Q: The target is human Mucin-6 (MUC6), with the sequence: GHCSLEGGSFVTTFDARPYRFHGTCTYILLQSPQLPEDGALMAVYDKSGVSHSETSLVAVVYLSRQDKIVISQDEVVTNNGEAKWLPYKTRNITVFRQTSTHLQMATSFGLELVVQLRPIFQAYVTVGPQFRGQTRGLCGNFNGDTTDDFTTSMGIAEGTASLFVDSWRAGNCPAALERETDPCS

The starting minibinder is: GSAEEIRKLVEDAKKHLEEARRLFEEAKRLAEEGNLEEAERLLTESILELIEAIFLLREAARLAGDERLTEELERLAEELLKLIIEVERLYVEIEREE

Folding the sequences together gives this model.
């Protein structure tokens, strides 16, 4: 399964459903019982410095009971708040520089993350077949059906990306719908 | 209906592609002139235009009720991905010169 976070605040789910949203929050990309220690992959979006989008991806976070690995737009990698030199390894996770512009987080539990740092900060999530039908978040549910990929955190399938994305906020942030329809609120 | 909506998405994608190509050519010229910072800016803008075009084509493919049309739209999106790679290669080359 492949999920991508590309420039312009575009997302493509594990079931290949494309969508776009504009928000300035941390969002849950992926939760699954296949991730150890209550693991989750999250994406941080902030106001964009480029002309084609109001917001853009600025960091990707892997969070579990053991680790909080942050890969940020400024190319700094931290774990639990401490900056790390690459390559960096825990028991189940290795983070290393794949190329001059790409970092990779490889895991023993079937999650792989590739982060493109430049020219545009982008992220590519790959999960093994054991995740099929067992994912939640902005990357969708990986069940082979695009019609329910916009399933909210409460289990409701929505027809619009804005309501779906808003439900996956992991922080105290304005709702994405409010920013899209009323810049003053 | 859907056929009209698909046509509009494809027309929009073509406009973004035309702008992306214009930006790429201008960036090459700026790089030859030694204006590397501006060339990098235009290469970034070109990639963003291509990403816009790709997502418009993907939405059109999602709306298509015909396997052949879906495959054709996806093939066009793959061609734009190849162009992004070409633009990114120049970006990296210019960045090394700084």
């Amino acid at each position: 399964g492949h999920c991508s976070l590309e420039g312009g605040s575009f997302v493509t789910t594990f079931d290949a459903r494309p969508y776009r949203f504009h928000g300035t929050c941390t969002y849950i990309l992926l939760q699954s019982p296949q991730l150890p220690e209550d693991g989750a992959l999250m994406a941080v979006y902030d106001k964009s410095g480029v002309s084609h989008s109001e917001t853009s991806l600025v960091a990707v976070v892997y969070l579990s009971r053991q680790d909080k690995i942050v890969i940020s737009q400024d190319e700094v990698v931290t774990n639990n708040g401490e900056a790390k030199w690459l390559p960096y390894k825990t028991r189940n996770i290795t983070v290393f520089r794949q190329t001059s512009t790409h970092l990779q987080m490889a895991t023993s539990f079937g999650l792989e993350l590739v982060v493109q740092l430049r020219p545009i900060f982008q992220a590519y999530v790959t999960v093994g077949p054991q995740f099929r039908g067992q994912t939640r978040g902005l990357c969708g549910n990986f069940n082979g059906d695009t019609t329910d990929d916009f399933t909210t955190s409460m289990g409701i399938a929505e027809g619009t990306a804005s309501l779906f994305v808003d439900s996956w906020r992991a922080g105290n942030c304005p709702a994405a719908l409010e920013r899209e329809t009323d810049p003053c609120s | 209906g859907s056929a009209e909506e698909i046509r509009k998405l494809v027309e929009d994608a073509k406009k973004h592609l035309e702008e992306a190509r214009r930006l790429f050519e201008e960036a090459k010229r700026l790089a030859e002139e030694g204006n590397l910072e501006e060339a990098e800016r235009l290469l970034t803008e070109s990639i963003l235009e291509l990403i816009e075009a790709i997502f418009l084509l993907r939405e059109a493919a999602r709306l298509a009720g015909d396997e052949r049309l879906t495959e054709e739209l996806e093939r066009l999106a793959e061609e734009l991905l190849k162009l992004i790679i070409e633009v990114e290669r120049l970006y990296v080359e210019i960045e090394r010169e700084e």

A: All structures and binding effects here are computed, and none is measured.

Q: What does E45S+E49N+I51R+E95Y do?

A: It is predicted to be severely damaging, so the start remains the running best. Originally, binder E49 hydrogen-bonds to target H52, binder I51 rests against target G7 and F10, and binder E95 forms a salt bridge with target R118, while E45 makes little contact. The variant cannot be placed reliably on the target. Losing polar partners or putting a charge beside target F10 could be responsible, but no substitution is isolated.

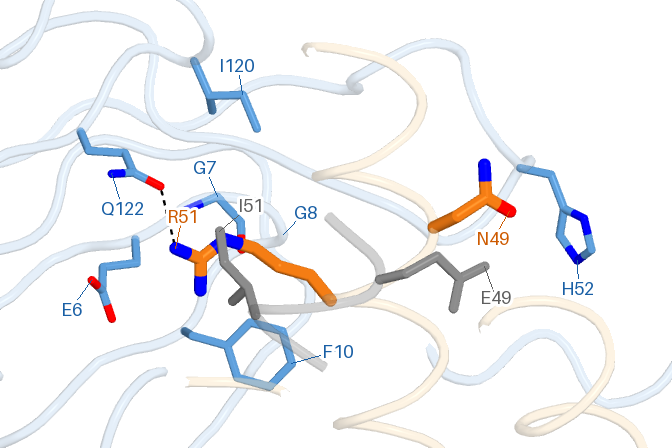
Binder I51R and E49N near target G7, F10 and H52, with old side chains gray, new ones orange and target residues blue. Each close-up shows one of several predicted models, with close polar atoms joined by dashes; the text counts only contacts that most of the models share.

Q: How about E45Y+I51N+F55V+R62Q?

A: This underperforms badly in silico and is dropped. Again, the binding position is uncertain. Binder I51 and F55, on helix 2, originally cover target G7, F10 and P18, and binder R62 also meets P18. Polar asparagine and small valine may cover that patch poorly, though the four effects cannot be separated.

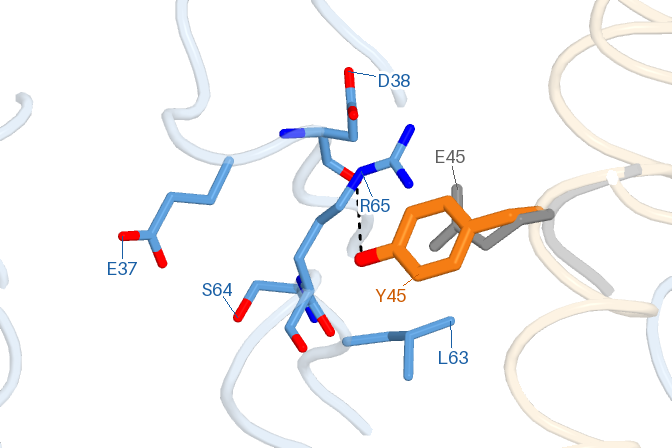
Binder E45Y, with the old binder laid onto the new pose, and target E37, D38, L63, S64 and R65.

Q: And H16E+I51L+L56E?

A: The predicted effect is neutral, and the start stays. Binder positions 16 and 56 have no lasting target contact before or after. Leucine 51 keeps target G7 and trades F10 for E6, a modest shift between similarly sized hydrophobic side chains.

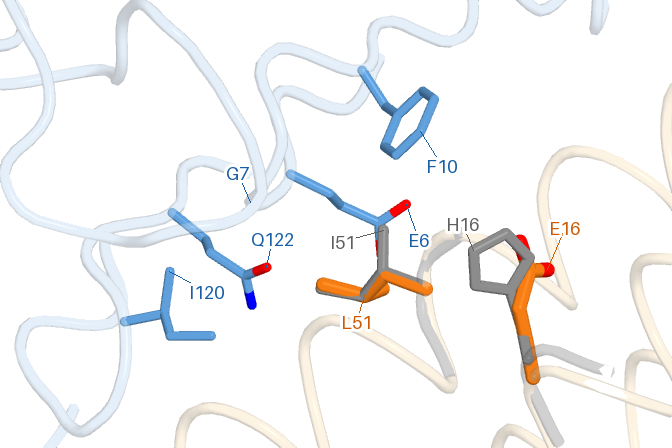
Binder I51L and H16E, shown with target E6, G7 and F10.

Q: What happens with H16E+I51L+L56E+V92Y?

A: It is expected to enhance affinity slightly, and all four substitutions enter the running best. Only V92Y, on helix 3, distinguishes it from the previous variant. Valine merely grazes target T101, whereas tyrosine lies against target T101 and P119 and hydrogen-bonds to Q116 and the backbone of R118. Its longer reach and hydroxyl group probably explain the gain.

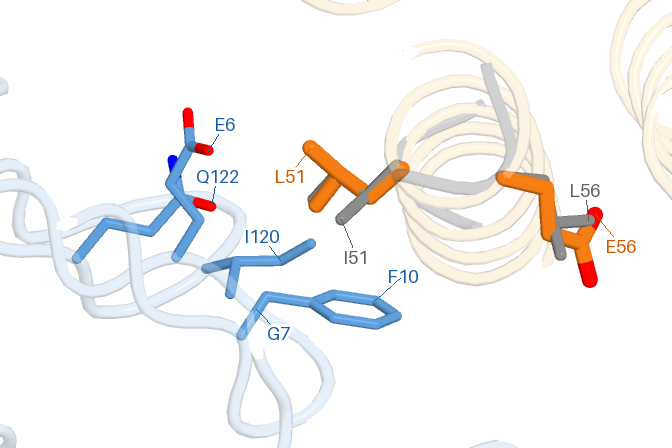
Binder I51L and L56E, shown with target E6, G7 and F10.

Q: How does I84L+Y92V compare with that?

A: The predicted effect is strongly negative, so neither is kept. Valine gives up the tyrosine's contacts, while binder position 84 has no persistent target contact either way. Since adding the tyrosine brings only a slight gain, the contacts do not explain so large a drop.

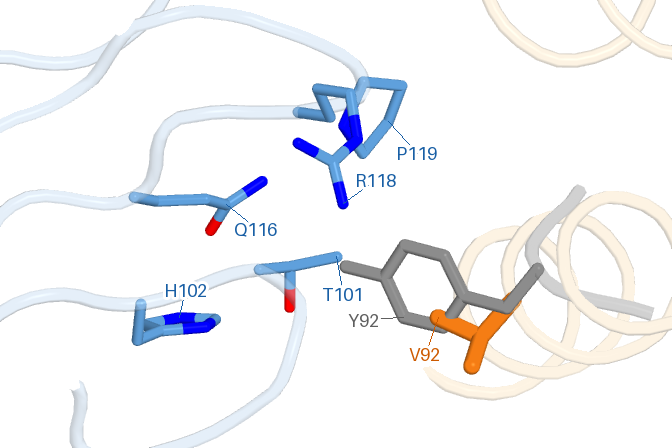
Binder Y92V beside target T101, Q116, R118 and P119.

Q: What about L51M+Y92V?

A: It is predicted to diminish binding and is set aside. The tyrosine's hydrogen bonds disappear again, and binder M51 touches only target E6, where leucine also reaches G7 and F10. Both losses may contribute.

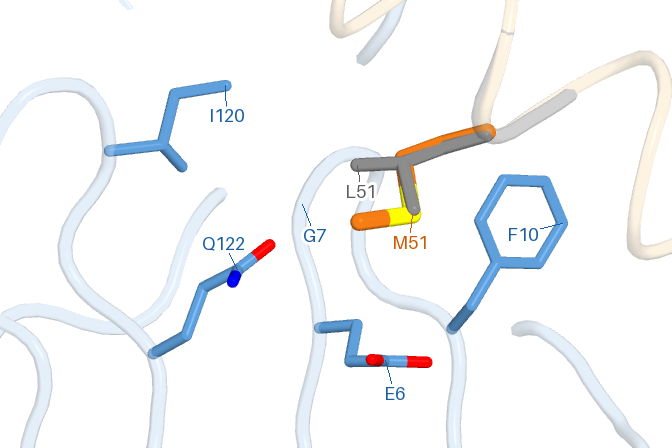
Binder L51M beside target E6, G7 and F10.

Q: And E49H+Y92L?

A: This pair underperforms the running best in silico. Binder H49 retains the glutamate's hydrogen bond and packing with target H52, but binder L92 only brushes target T101 and R118. That suggests leucine cannot replace the tyrosine's ring and hydroxyl, although a cost from E49H remains possible.

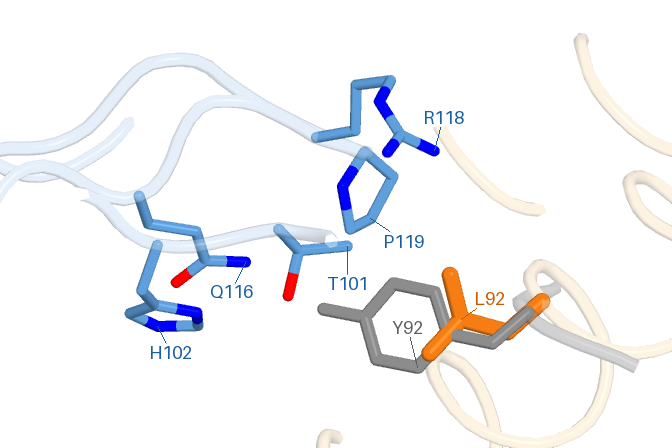
Binder Y92L with target T101, Q116, R118 and P119.

Q: What comes of L51W+E88M+Y92V?

A: It narrowly outperforms the running best in silico and takes its place. Binder W51 contacts target E6, G7 and F10, as leucine does, and extends to target Q122, adding packing and a hydrogen bond. Binder M88 stays against target P119 but lacks the glutamate's hydrogen bond to Q116, and binder V92 only skims the surface. Tryptophan's broad ring and NH donor plausibly offset those losses, though M88 may also contribute.

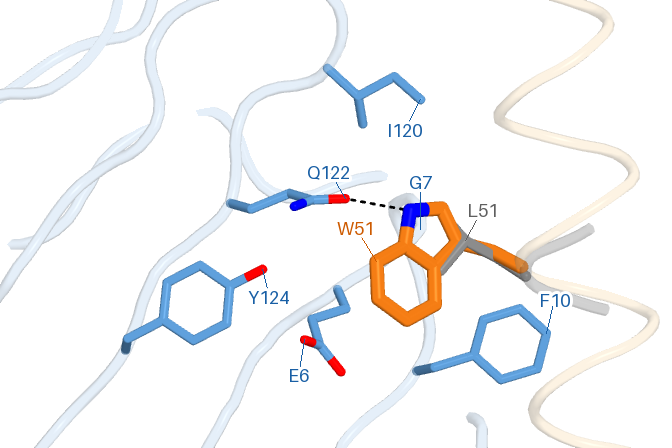
Binder L51W among target E6, G7, F10 and Q122.

Q: How does R62Y+I85E fare?

A: It is predicted to boost binding, and both substitutions are carried forward. Binder R62, on helix 2, hardly reaches target P18, and in the starting design it sits near the similarly positive target R17. Tyrosine hydrogen-bonds to R17 and nestles against target R17, P18 and T146. An uncharged ring probably suits that spot better. Binder position 85 makes no steady target contact in either form, but an indirect effect cannot be excluded.

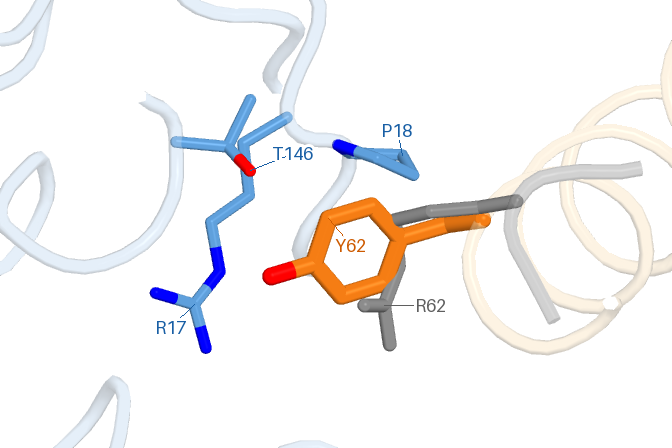
Binder R62Y beside target R17, P18 and T146.

Q: What is the effect of K15E+L48Y?

A: Predicted binding is about the same, so the running best stands. Binder L48 contacts target V50 and I120, and tyrosine keeps both while adding H52. Elsewhere, binder E52 loses target H52 and binder Y62 loses target T146, perhaps cancelling any benefit. Binder position 15, on helix 1, stays off the interface.

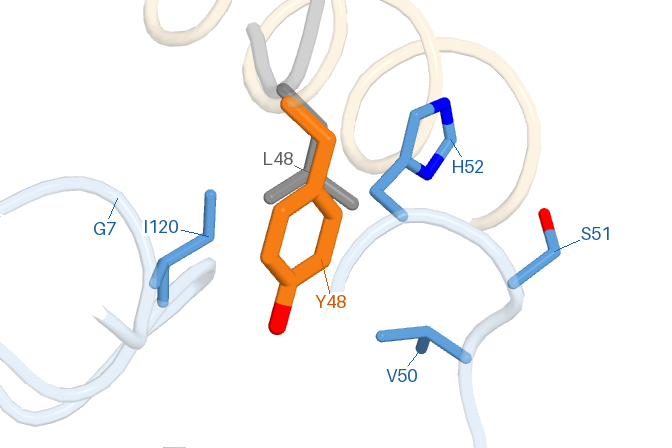
Binder L48Y near target V50, H52 and I120.

Q: And L48Y alone?

A: It is predicted to be tolerated, without a gain, and is not adopted. The ring again reaches target H52, while binder E45 shifts its hydrogen bond from target S51 to H52 and binder E52 loses that histidine. The extra bulk seems mainly to redistribute contacts. The matching outcomes also suggest that K15E matters little.

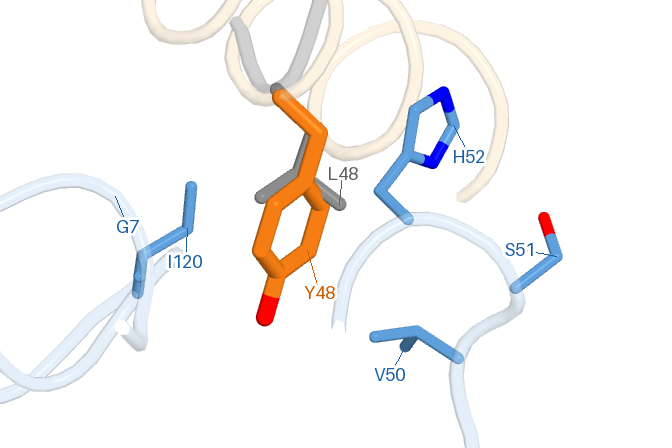
Binder L48Y with target V50, S51, H52 and I120.

Q: What about L48T+V92Q?

A: Affinity is expected to hold level, and neither is retained. The smaller binder T48 touches target S51 instead of V50 and I120, while binder Q92 gains a hydrogen bond to target T101. Binder Y62 also loses its hydrogen bond to target R17. These gains and losses may balance.

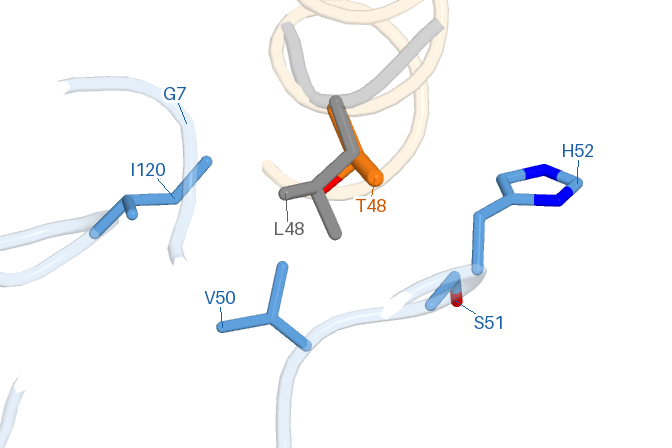
Binder L48T near target V50, S51 and I120.

Q: What does E59A do?

A: It performs much like the running best in silico and is not taken up. Both glutamate and alanine make only glancing contact with target P18, suggesting that this binder position contributes little.

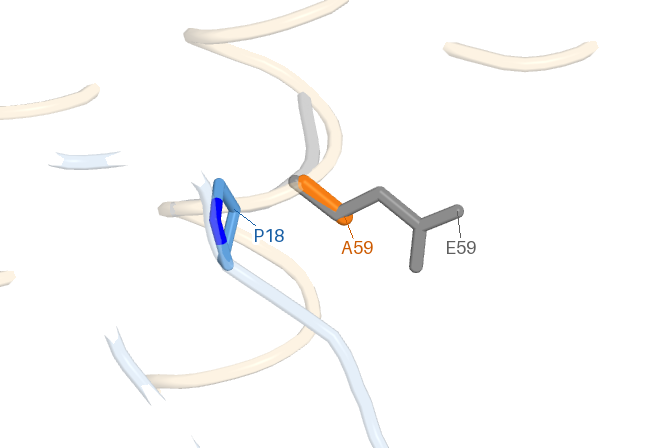
Binder E59A beside target P18.

Q: And E59L?

A: The predicted effect is again neutral, leaving the running best in place. Leucine makes fuller contact with target P18, but binder E49 loses its hydrogen bond to target H52, among other shifts. With charged, small and larger hydrophobic side chains faring alike, position 59 appears permissive.

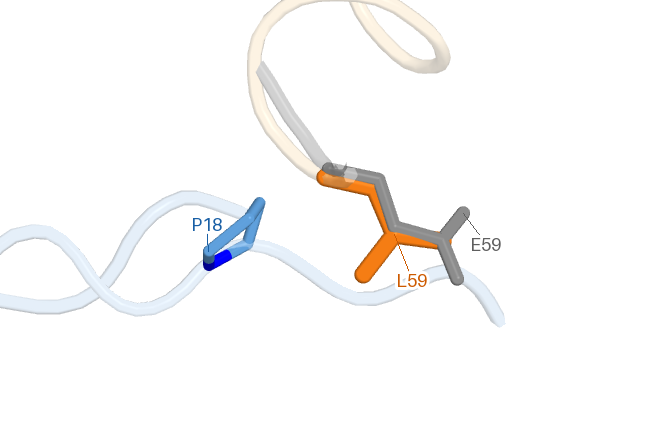
Binder E59L next to target P18.

Q: Which design is best overall?

A: It is the one carrying H16E+I51W+L56E+R62Y+I85E+E88M, with position 92 back to valine. It far outperforms the start in silico, and its interface is predicted with confidence. Its sequence is: GSAEEIRKLVEDAKKELEEARRLFEEAKRLAEEGNLEEAERLLTESILELWEAIFELREAAYLAGDERLTEELERLAEELLKLIEEVMRLYVEIEREE

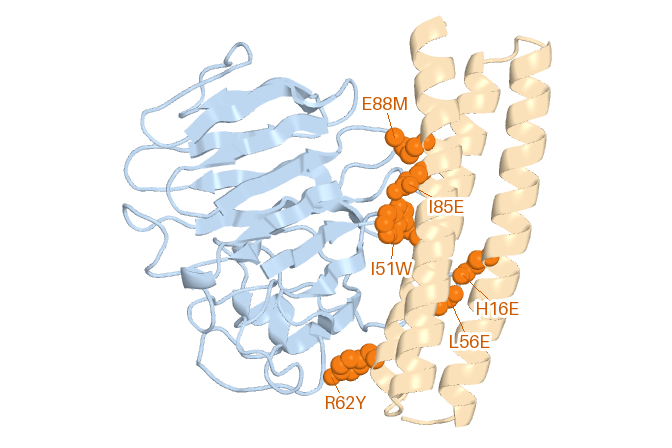
The whole final complex, with the target pale blue, the binder pale orange and side chains that differ from the start as orange spheres.

Q: What does this target want from a binder?

A: The predictions favor an interface led by aromatic side chains on helix 2. Binder W51 meets target E6, G7 and Q122, binder F55 covers target F10, V11 and P18, and binder Y62 engages target R17, P18 and T146. The tryptophan and tyrosine both combine packing with hydrogen bonding, though each arrives alongside other substitutions.

Around them, binder I47 and L48 supply hydrophobic contact with target I120. Binder E52 and R58 form salt bridges with target R20 and E6, respectively, and binder E45 and E49 hydrogen-bond to target S51 and H52. On helix 3, M88 and Y91 lie against target P119, and binder E95 pairs with target R118. Tyrosine at binder position 92 is predicted to be slightly advantageous in an earlier design, but the best does without it.

Binder positions 48 and 59 accept several side chains with no predicted gain. The predictions disfavor combinations that put arginine or asparagine at 51 while altering other interface residues, and those that remove Y92 without adding compensating interactions.